# Side-chain requirements of a minibinder against COQ4

A tyrosine lying beside a histidine in a loop is the most distinctive residue of the site considered here, much of which is otherwise helical. The target is ubiquinone biosynthesis protein COQ4 from Bacteroidota, possibly a single domain of it, and the binder is a 63-residue miniprotein with two helices. All structures and binding effects below are model predictions, and experiments might show something different.

Target sequence: MYKRIIDLRSRLLVYLTHHLALPVLRIIRKPQVFPYSKKQLLHFPPGTLGRDLVEMLEQNEFELLTHYAKHDMKHIILGYPTTDEGEVSLQAFMLGNRHLSFPVISTILYGIATMPEYWKAFYKAYRRGRKSATISHWQWFEIVHQPTHLLRQNLQNK

Starting binder sequence: QEDYDAYQDKLYKEFKELNKRYIELRKEEDDSDDDSEEEEEEELEKLRRKLFALAFRFWMSLD

The predicted pose of the binder on its target:
């Protein structure tokens, strides 16, 4: 039964992606392309954001999506997993971090509606975002060379 | 910024293909009554996580 609930949740996300997100993306043009390949990132020193990114991608068997790399890097910096509830927690953090957008709000509503067992975790992520430095203006493509632990320290500094 | 639309179309096709494979694999699991499902469940969960992650990445690209 739990697997059927997770399946239905995933099918809802796929439906929403197909009918809402992808049509909108065809209208919105994103000029920035992540400048590194997986192969280049594998040569980064251990402990850097770029190295941690490619290691996470390979551990999860994900493709590097050059127009979406910022999201993946936020997983590294913030420490939320790529599980269903981890994705919602990340967006709850971003809402508390004062990043208001349709994807953030819709993801949180999706999580509230479909994942009541994680409501406390979402609230904790929101509060953490309120207490953390604002990260939306970070130069995400430039900081890939920096040690992850230093970037996380900067997150704690207000 | 020359082929952003073509790149999106390629990823969308991969998304649709993954979704199709996921649906097919779930039908095979639901139609199966063998007790040795552990490998099929692992493959199904891996595919679901890939599909979810890809869908979510598309969703976040609106941001």
């Amino acid at each position: 039964m739990y697997k059927r609930i997770i399946d239905l949740r995933s099918r809802l996300l796929v439906y929403l992606t197909h009918h809402l997100a992808l049509p909108v993306l065809r209208i919105i043009r994103k000029p920035q392309v992540f400048p590194y390949s997986k192969k280049q990132l594998l040569h980064f020193p251990p402990g850097t954001l770029g190295r941690d990114l490619v290691e996470m991608l390979e551990q999860n068997e994900f493709e590097l999506l050059t127009h979406y790399a910022k999201h993946d890097m936020k997983h590294i910096i913030l420490g939320y997993p790529t599980t269903d509830e981890g994705e919602v927690s990340l967006q709850a953090f971003m809402l508390g971090n004062r990043h208001l957008s349709f994807p953030v709000i819709s993801t949180i509503l999706y999580g509230i509606a479909t994942m009541p067992e994680y409501w406390k975790a979402f609230y904790k992520a929101y509060r953490r975002g309120r207490k953390s430095a604002t990260i939306s203006h970070w130069q995400w493509f430039e900081i890939v060379h920096q040690p992850t632990h230093l970037l996380r320290q900067n997150l704690q500094n207000k | 910024q020359e082929d952003y639309d073509a790149y999106q179309d390629k990823l969308y096709k991969e998304f649709k293909e993954l979704n199709k494979r996921y649906i097919e694999l779930r039908k095979e699991e639901d139609d199966s009554d063998d007790d040795s499902e552990e490998e099929e469940e692992e493959e199904l969960e891996k595919l679901r996580r890939k599909l979810f992650a890809l869908a979510f990445r598309f969703w976040m690209s609106l941001d």

Each variant is made from the running best, initially the starting design, and compared with it. Replacements always refer to binder positions.

## The second helix and its partner helix

The first variant combines W to G at position 59 with S to V at position 61, both late in the second helix. The starting design has no reliably modelled placement on the target, so neither old residue has assignable contacts. Benchmarked against the running best, the variant ranks lower for predicted binding and is discarded. Its placement is also uncertain. Glycine removes a large hydrophobic surface and tends to destabilize helices, a plausible cost, although valine may contribute too.

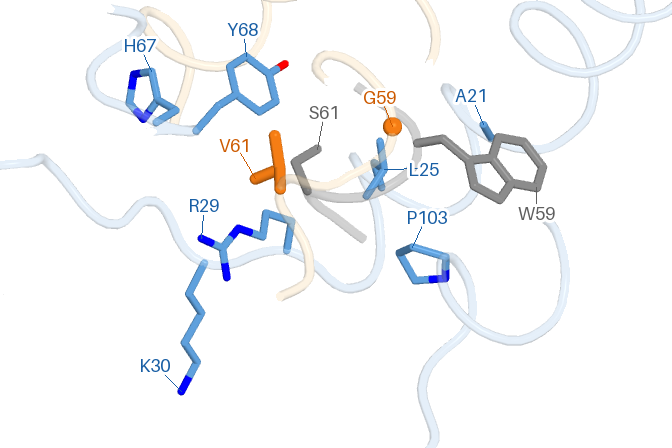
W to G at position 59 and S to V at position 61 near target A21, Y68 and P103, with old side chains gray, new ones orange and target residues blue. Here and below, any dashes link polar atoms that lie close in one sampled model; the text counts only contacts that most of the models share.

F to W at position 56 enlarges an aromatic residue of the second helix whose partners are still undefined. Should this replacement be made, recognition of the target is expected to continue about unaltered. The binding mode stays unresolved, so this says little about the room available, and F56 is kept.

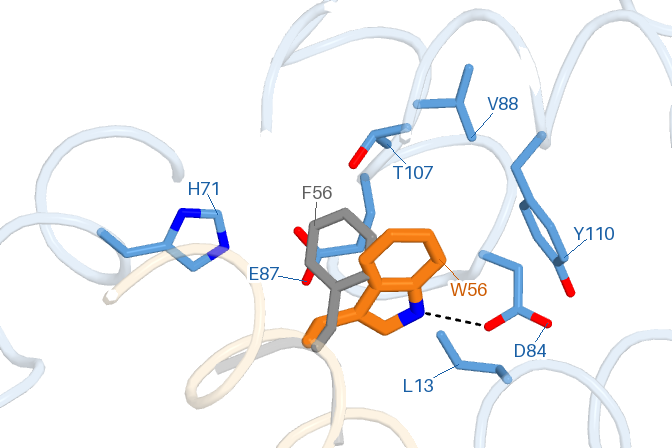
F to W at position 56, with target L13, D84, E87 and Y110.

In the first helix, Y to Q at position 7 exchanges a ring, likewise without known contacts, for a flexible amide. The replacement is predicted to be roughly affinity-neutral and is not adopted. Neither design settles convincingly on the target, so no contact accounts for the result.

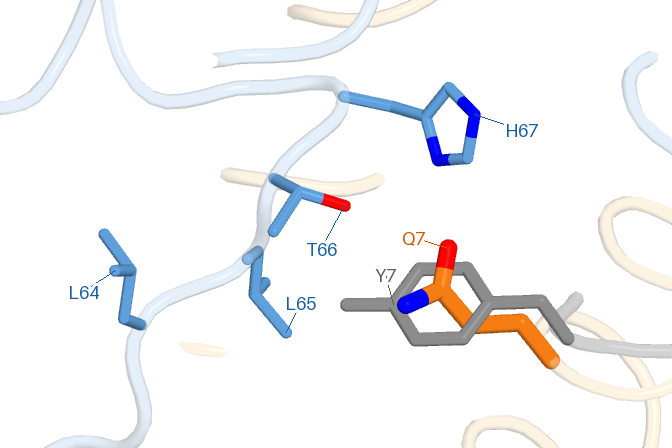
Y to Q at position 7, beside target L65, T66 and H67.

R to A at position 49 accompanies A to F at position 55, two second-helix sites with no established partners. The variant is thought to leave the binder about as able to bind as before, and it is set aside. It does yield a readable interface: binder F55 rests against target L13, T17 and A21, while A49 makes no persistent contact. A ring can evidently fit this largely nonpolar patch in the model, though the pair brings no net benefit.

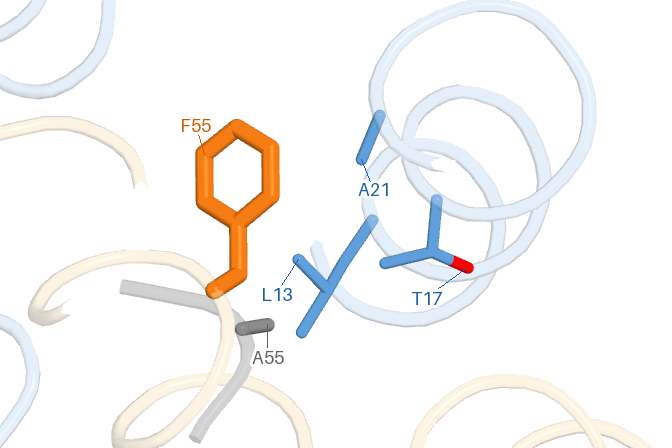
A to F at position 55, with target L13, T17 and A21.

The next variant pairs A to M at position 55 with R to K at position 57, again in the second helix and without defined starting contacts. Its predicted binding is probably indistinguishable from that of the running best, which stays in place. Lysine preserves the positive charge and methionine adds nonpolar bulk, but the complex is too uncertain to show what either does.

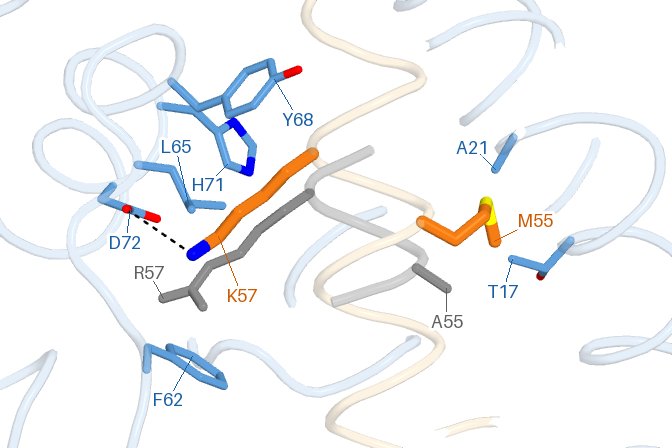
R to K at position 57 and A to M at position 55, with target T17, A21, L65 and D72.

F to K at position 52 and R to F at position 57 effectively exchange an aromatic and a basic site along the same helix, where the old contacts remain unknown. In terms of predicted binding, this is a step backward, and the variant is dropped. No dependable placement emerges. Lost nonpolar character at 52 or lost charge at 57 could each be responsible.

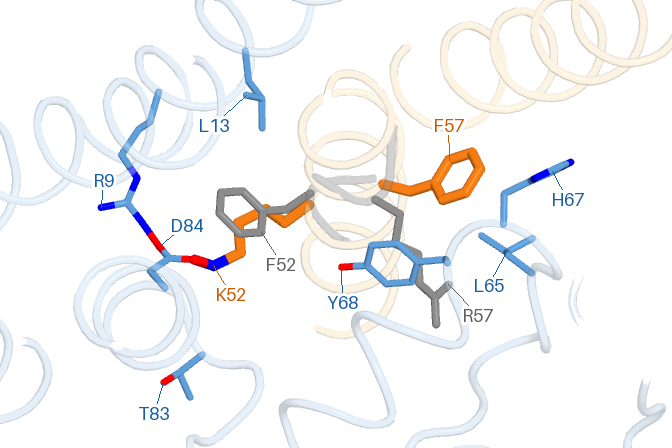
R to F at position 57 and F to K at position 52, with target L13, L65, Y68 and D84.

## The first helix and the amino terminus

Y to F at position 12 and R to K at position 26 are conservative replacements in the first helix, at residues with no assignable contacts. Set against the running best, the variant ranks higher for predicted binding, and both replacements are carried forward. Binder F12 now lies against target L22, L25 and R26, and binder K26 against target D7. A ring without a hydroxyl may suit the leucines, and lysine complements the aspartate, but neither replacement can be credited separately.

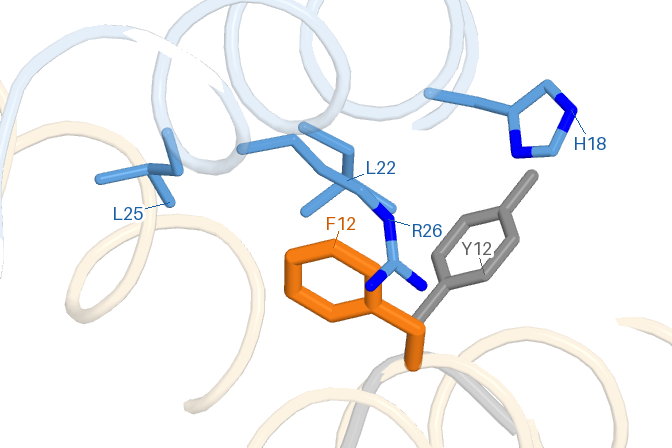
Y to F at position 12, with target L22, L25 and R26.

Y to L at position 4 alters a residue early in the first helix that leans on target K30, P31 and H67. With this replacement, recognition of the target is expected to improve, and the variant becomes the running best. Leucine contacts target R29 and H67. Hydrogen bonds appear from binder Q8 to target Y68 and from binder D63 to target K30, the latter involving backbone, while one from binder R49 to target T82 disappears. The smaller side chain may let the helix sit more comfortably against the target loops.

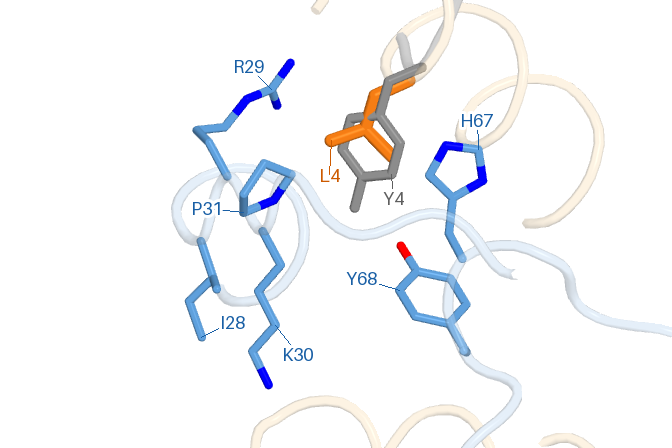
Y to L at position 4, among target R29, K30, P31 and H67.

Q to S at position 1 shortens the terminal loop residue, which has no lasting contact with the target. The replacement is predicted to enhance affinity and is retained. Serine makes no lasting contact either, and the backbone hydrogen bond between binder D63 and target K30 is lost, so the contacts do not explain the gain. Serine often caps the start of a helix, which offers one possible reason.

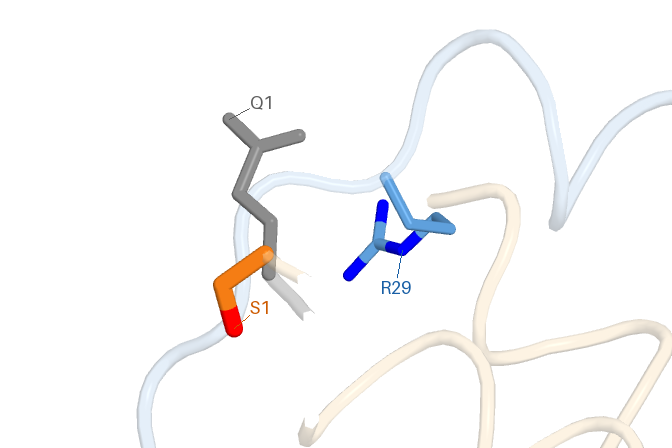
Q to S at position 1, with target R29.

## The carboxyl end and the loop around target Y68

D to Y at position 63 changes the binder's terminal loop residue, which hydrogen-bonds to target H99 and S101 and lies against H99 and P103. The variant is thought to leave the binder far less able to bind, and D63 is kept. The model can no longer place the binder reliably. A short carboxylate probably anchors this end in a way that a bulky, neutral ring cannot.

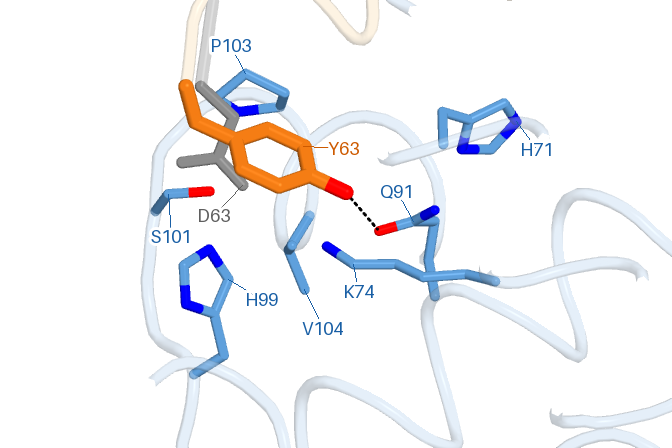
D to Y at position 63, with target H99, S101 and P103.

M to F at position 60, late in the second helix, replaces a flexible side chain that touches target H71, Q91 and P103. The predicted complex is probably looser than the running best, and the variant is set aside. Phenylalanine keeps those partners and adds T107, while binder L62 reaches target P103. However, binder W59 loses its contact with P103 and trades a hydrogen bond to target S106 for one to T17. In this sequence, the rigid ring seems to be accommodated at its neighbour's expense.

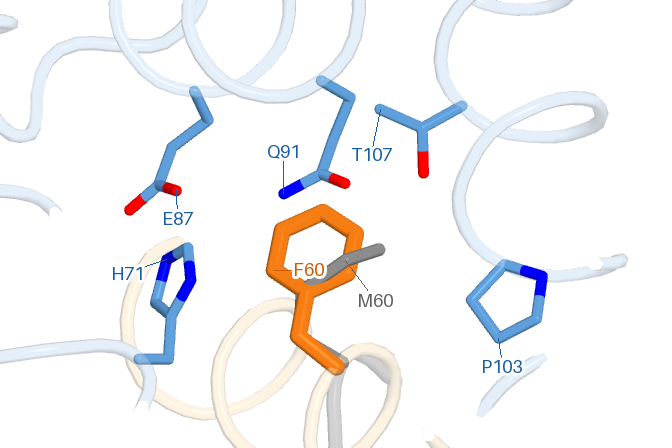
M to F at position 60, with target H71, Q91, P103 and T107.

Y to Q at position 7 is now made in a design where the tyrosine hydrogen-bonds to the backbone of target T66 and rests on H67 and Y68. For predicted binding, this is a large step backward, and Y7 stays. Glutamine still bonds to T66 and touches H67, but loses Y68. Binder Q8 also loses its backbone partner, target L25, and its contact with R26. Binder F15 gains target H18, while binder E14 approaches the like-charged target E63. The ring probably holds the helix against this loop, a role that could not show when the same replacement was made in a poorly placed binder.

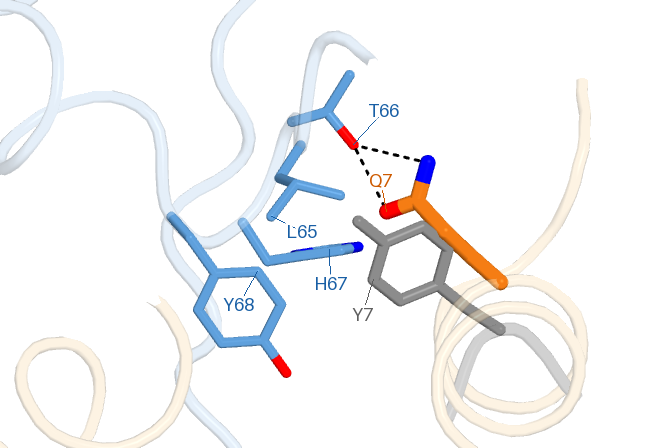
Y to Q at position 7, with target T66, H67 and Y68.

## The central face of the second helix

L to V at position 44 is combined with F to W at position 56. Binder L44 has no persistent target contact, whereas F56 sits among target L13, E87, T107 and Y110. Compared with the running best, the variant ranks lower for predicted binding and is not kept. V44 remains out of contact, and W56 retains the old partners while adding a hydrogen bond to target D84.

Elsewhere, binder F15 and F52 gain target H18 and V14, respectively, but binder Y22 loses its hydrogen bond to target D7 and binder E41 its salt bridge to target K3. Binder R48 leaves target I6 and nears the like-charged R9. The larger ring may shift the now well-placed binder, although valine's poor helix propensity could also matter.

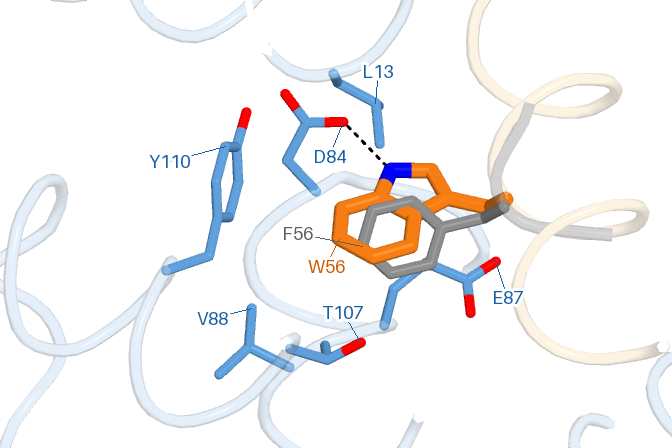
F to W at position 56, with target L13, D84, E87 and Y110.

R to V at position 57 comes with S to M at position 61. Binder R57 forms a salt bridge with target D72, hydrogen-bonds to the backbone of E63 and lies along L65, while binder S61 touches target Y68. Should both replacements be made, recognition is expected to deteriorate sharply, so neither is adopted. The binding mode becomes unresolved. Valine cannot supply arginine's polar interactions, and methionine may crowd Y68. Either explanation fits the earlier paired losses involving F57 and V61, as well as the neutral pair containing K57.

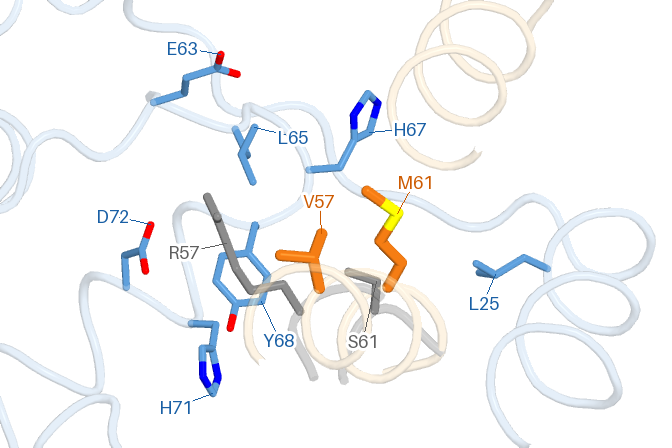
R to V at position 57 and S to M at position 61, with target E63, L65, Y68 and D72.

K to S at position 16, in the first helix, is paired with R to L at position 48. Binder K16 rests on target H18, and binder R48 contacts target I6 and S10, hydrogen-bonds to S10 and forms a salt bridge with D84. The predicted complex is probably much looser, and the running best is unchanged. No trustworthy placement survives. Leucine's inability to pair with D84 or S10 is a likely cause, but the shortening at position 16 is not tested separately.

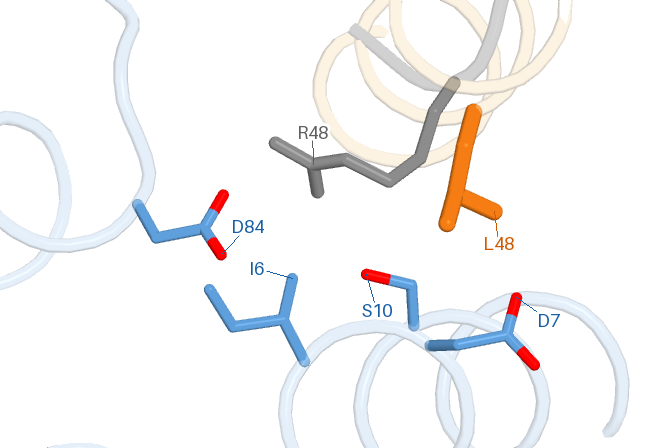
R to L at position 48, with target I6, S10 and D84.

F to V at position 52 is made together with M to F at position 60. Binder F52 spans target S10, L13, D84 and Y110, and binder M60 touches target H71, Q91 and P103. In terms of predicted binding, the pair is an improvement and becomes the running best. V52 contacts only S10 and L13, F60 meets H71, E87, Q91 and T107, and binder L62 gains target P103.

Since F60 alone is unfavorable in the same running best, valine makes the difference between the two variants. Less bulk at 52 may let the helix seat the ring without disturbing binder W59. Valine is never tested alone, so the benefit may require both replacements.

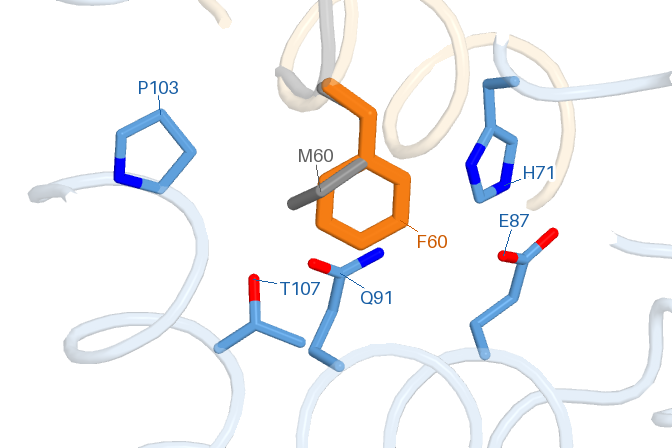
M to F at position 60, with target H71, E87, Q91 and T107.

## The assembled interface

The best design overall carries S1, L4, F12, K26, V52 and F60. It ranks far above the starting design for predicted binding, and its interface is modelled with confidence.

Final binder sequence: SEDLDAYQDKLFKEFKELNKRYIELKKEEDDSDDDSEEEEEEELEKLRRKLVALAFRFWFSLD

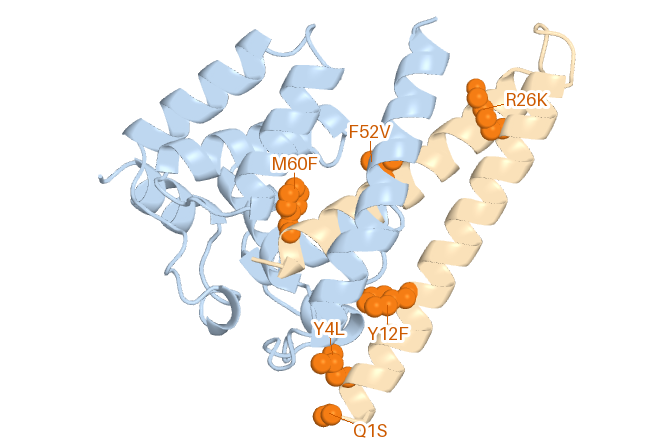
The whole final complex, with the target pale blue, the binder pale orange and side chains that differ from the start as orange spheres.

The predictions favor a nonpolar core along the target helix running from L13 to L25. Binder F12, F56 and W59 contribute to it, as do the untested F15, F58 and L62, with W59 also hydrogen-bonding to target S106. At the loops around target R29 and Y68, they favor leucine over tyrosine at binder position 4 and tyrosine over glutamine at 7. Serine is preferred at position 1, for reasons the contacts leave open.

Around this core, the predictions favor charged anchors: aspartate at binder position 63 for target H99 and S101 and, on the evidence of paired replacements, arginine at 48 for target D84 and at 57 for target D72. The clearest things to avoid are a bulky ring at 63 and loss of the ring at 7. Nonpolar residues at 48 or 57, glycine at 59, tryptophan at 56 and enlargement at 61 are also suspect, though each is disfavored only alongside another replacement. Additional contacts do not guarantee better predicted binding, and phenylalanine at 60 is favored only in company with the smaller valine at 52.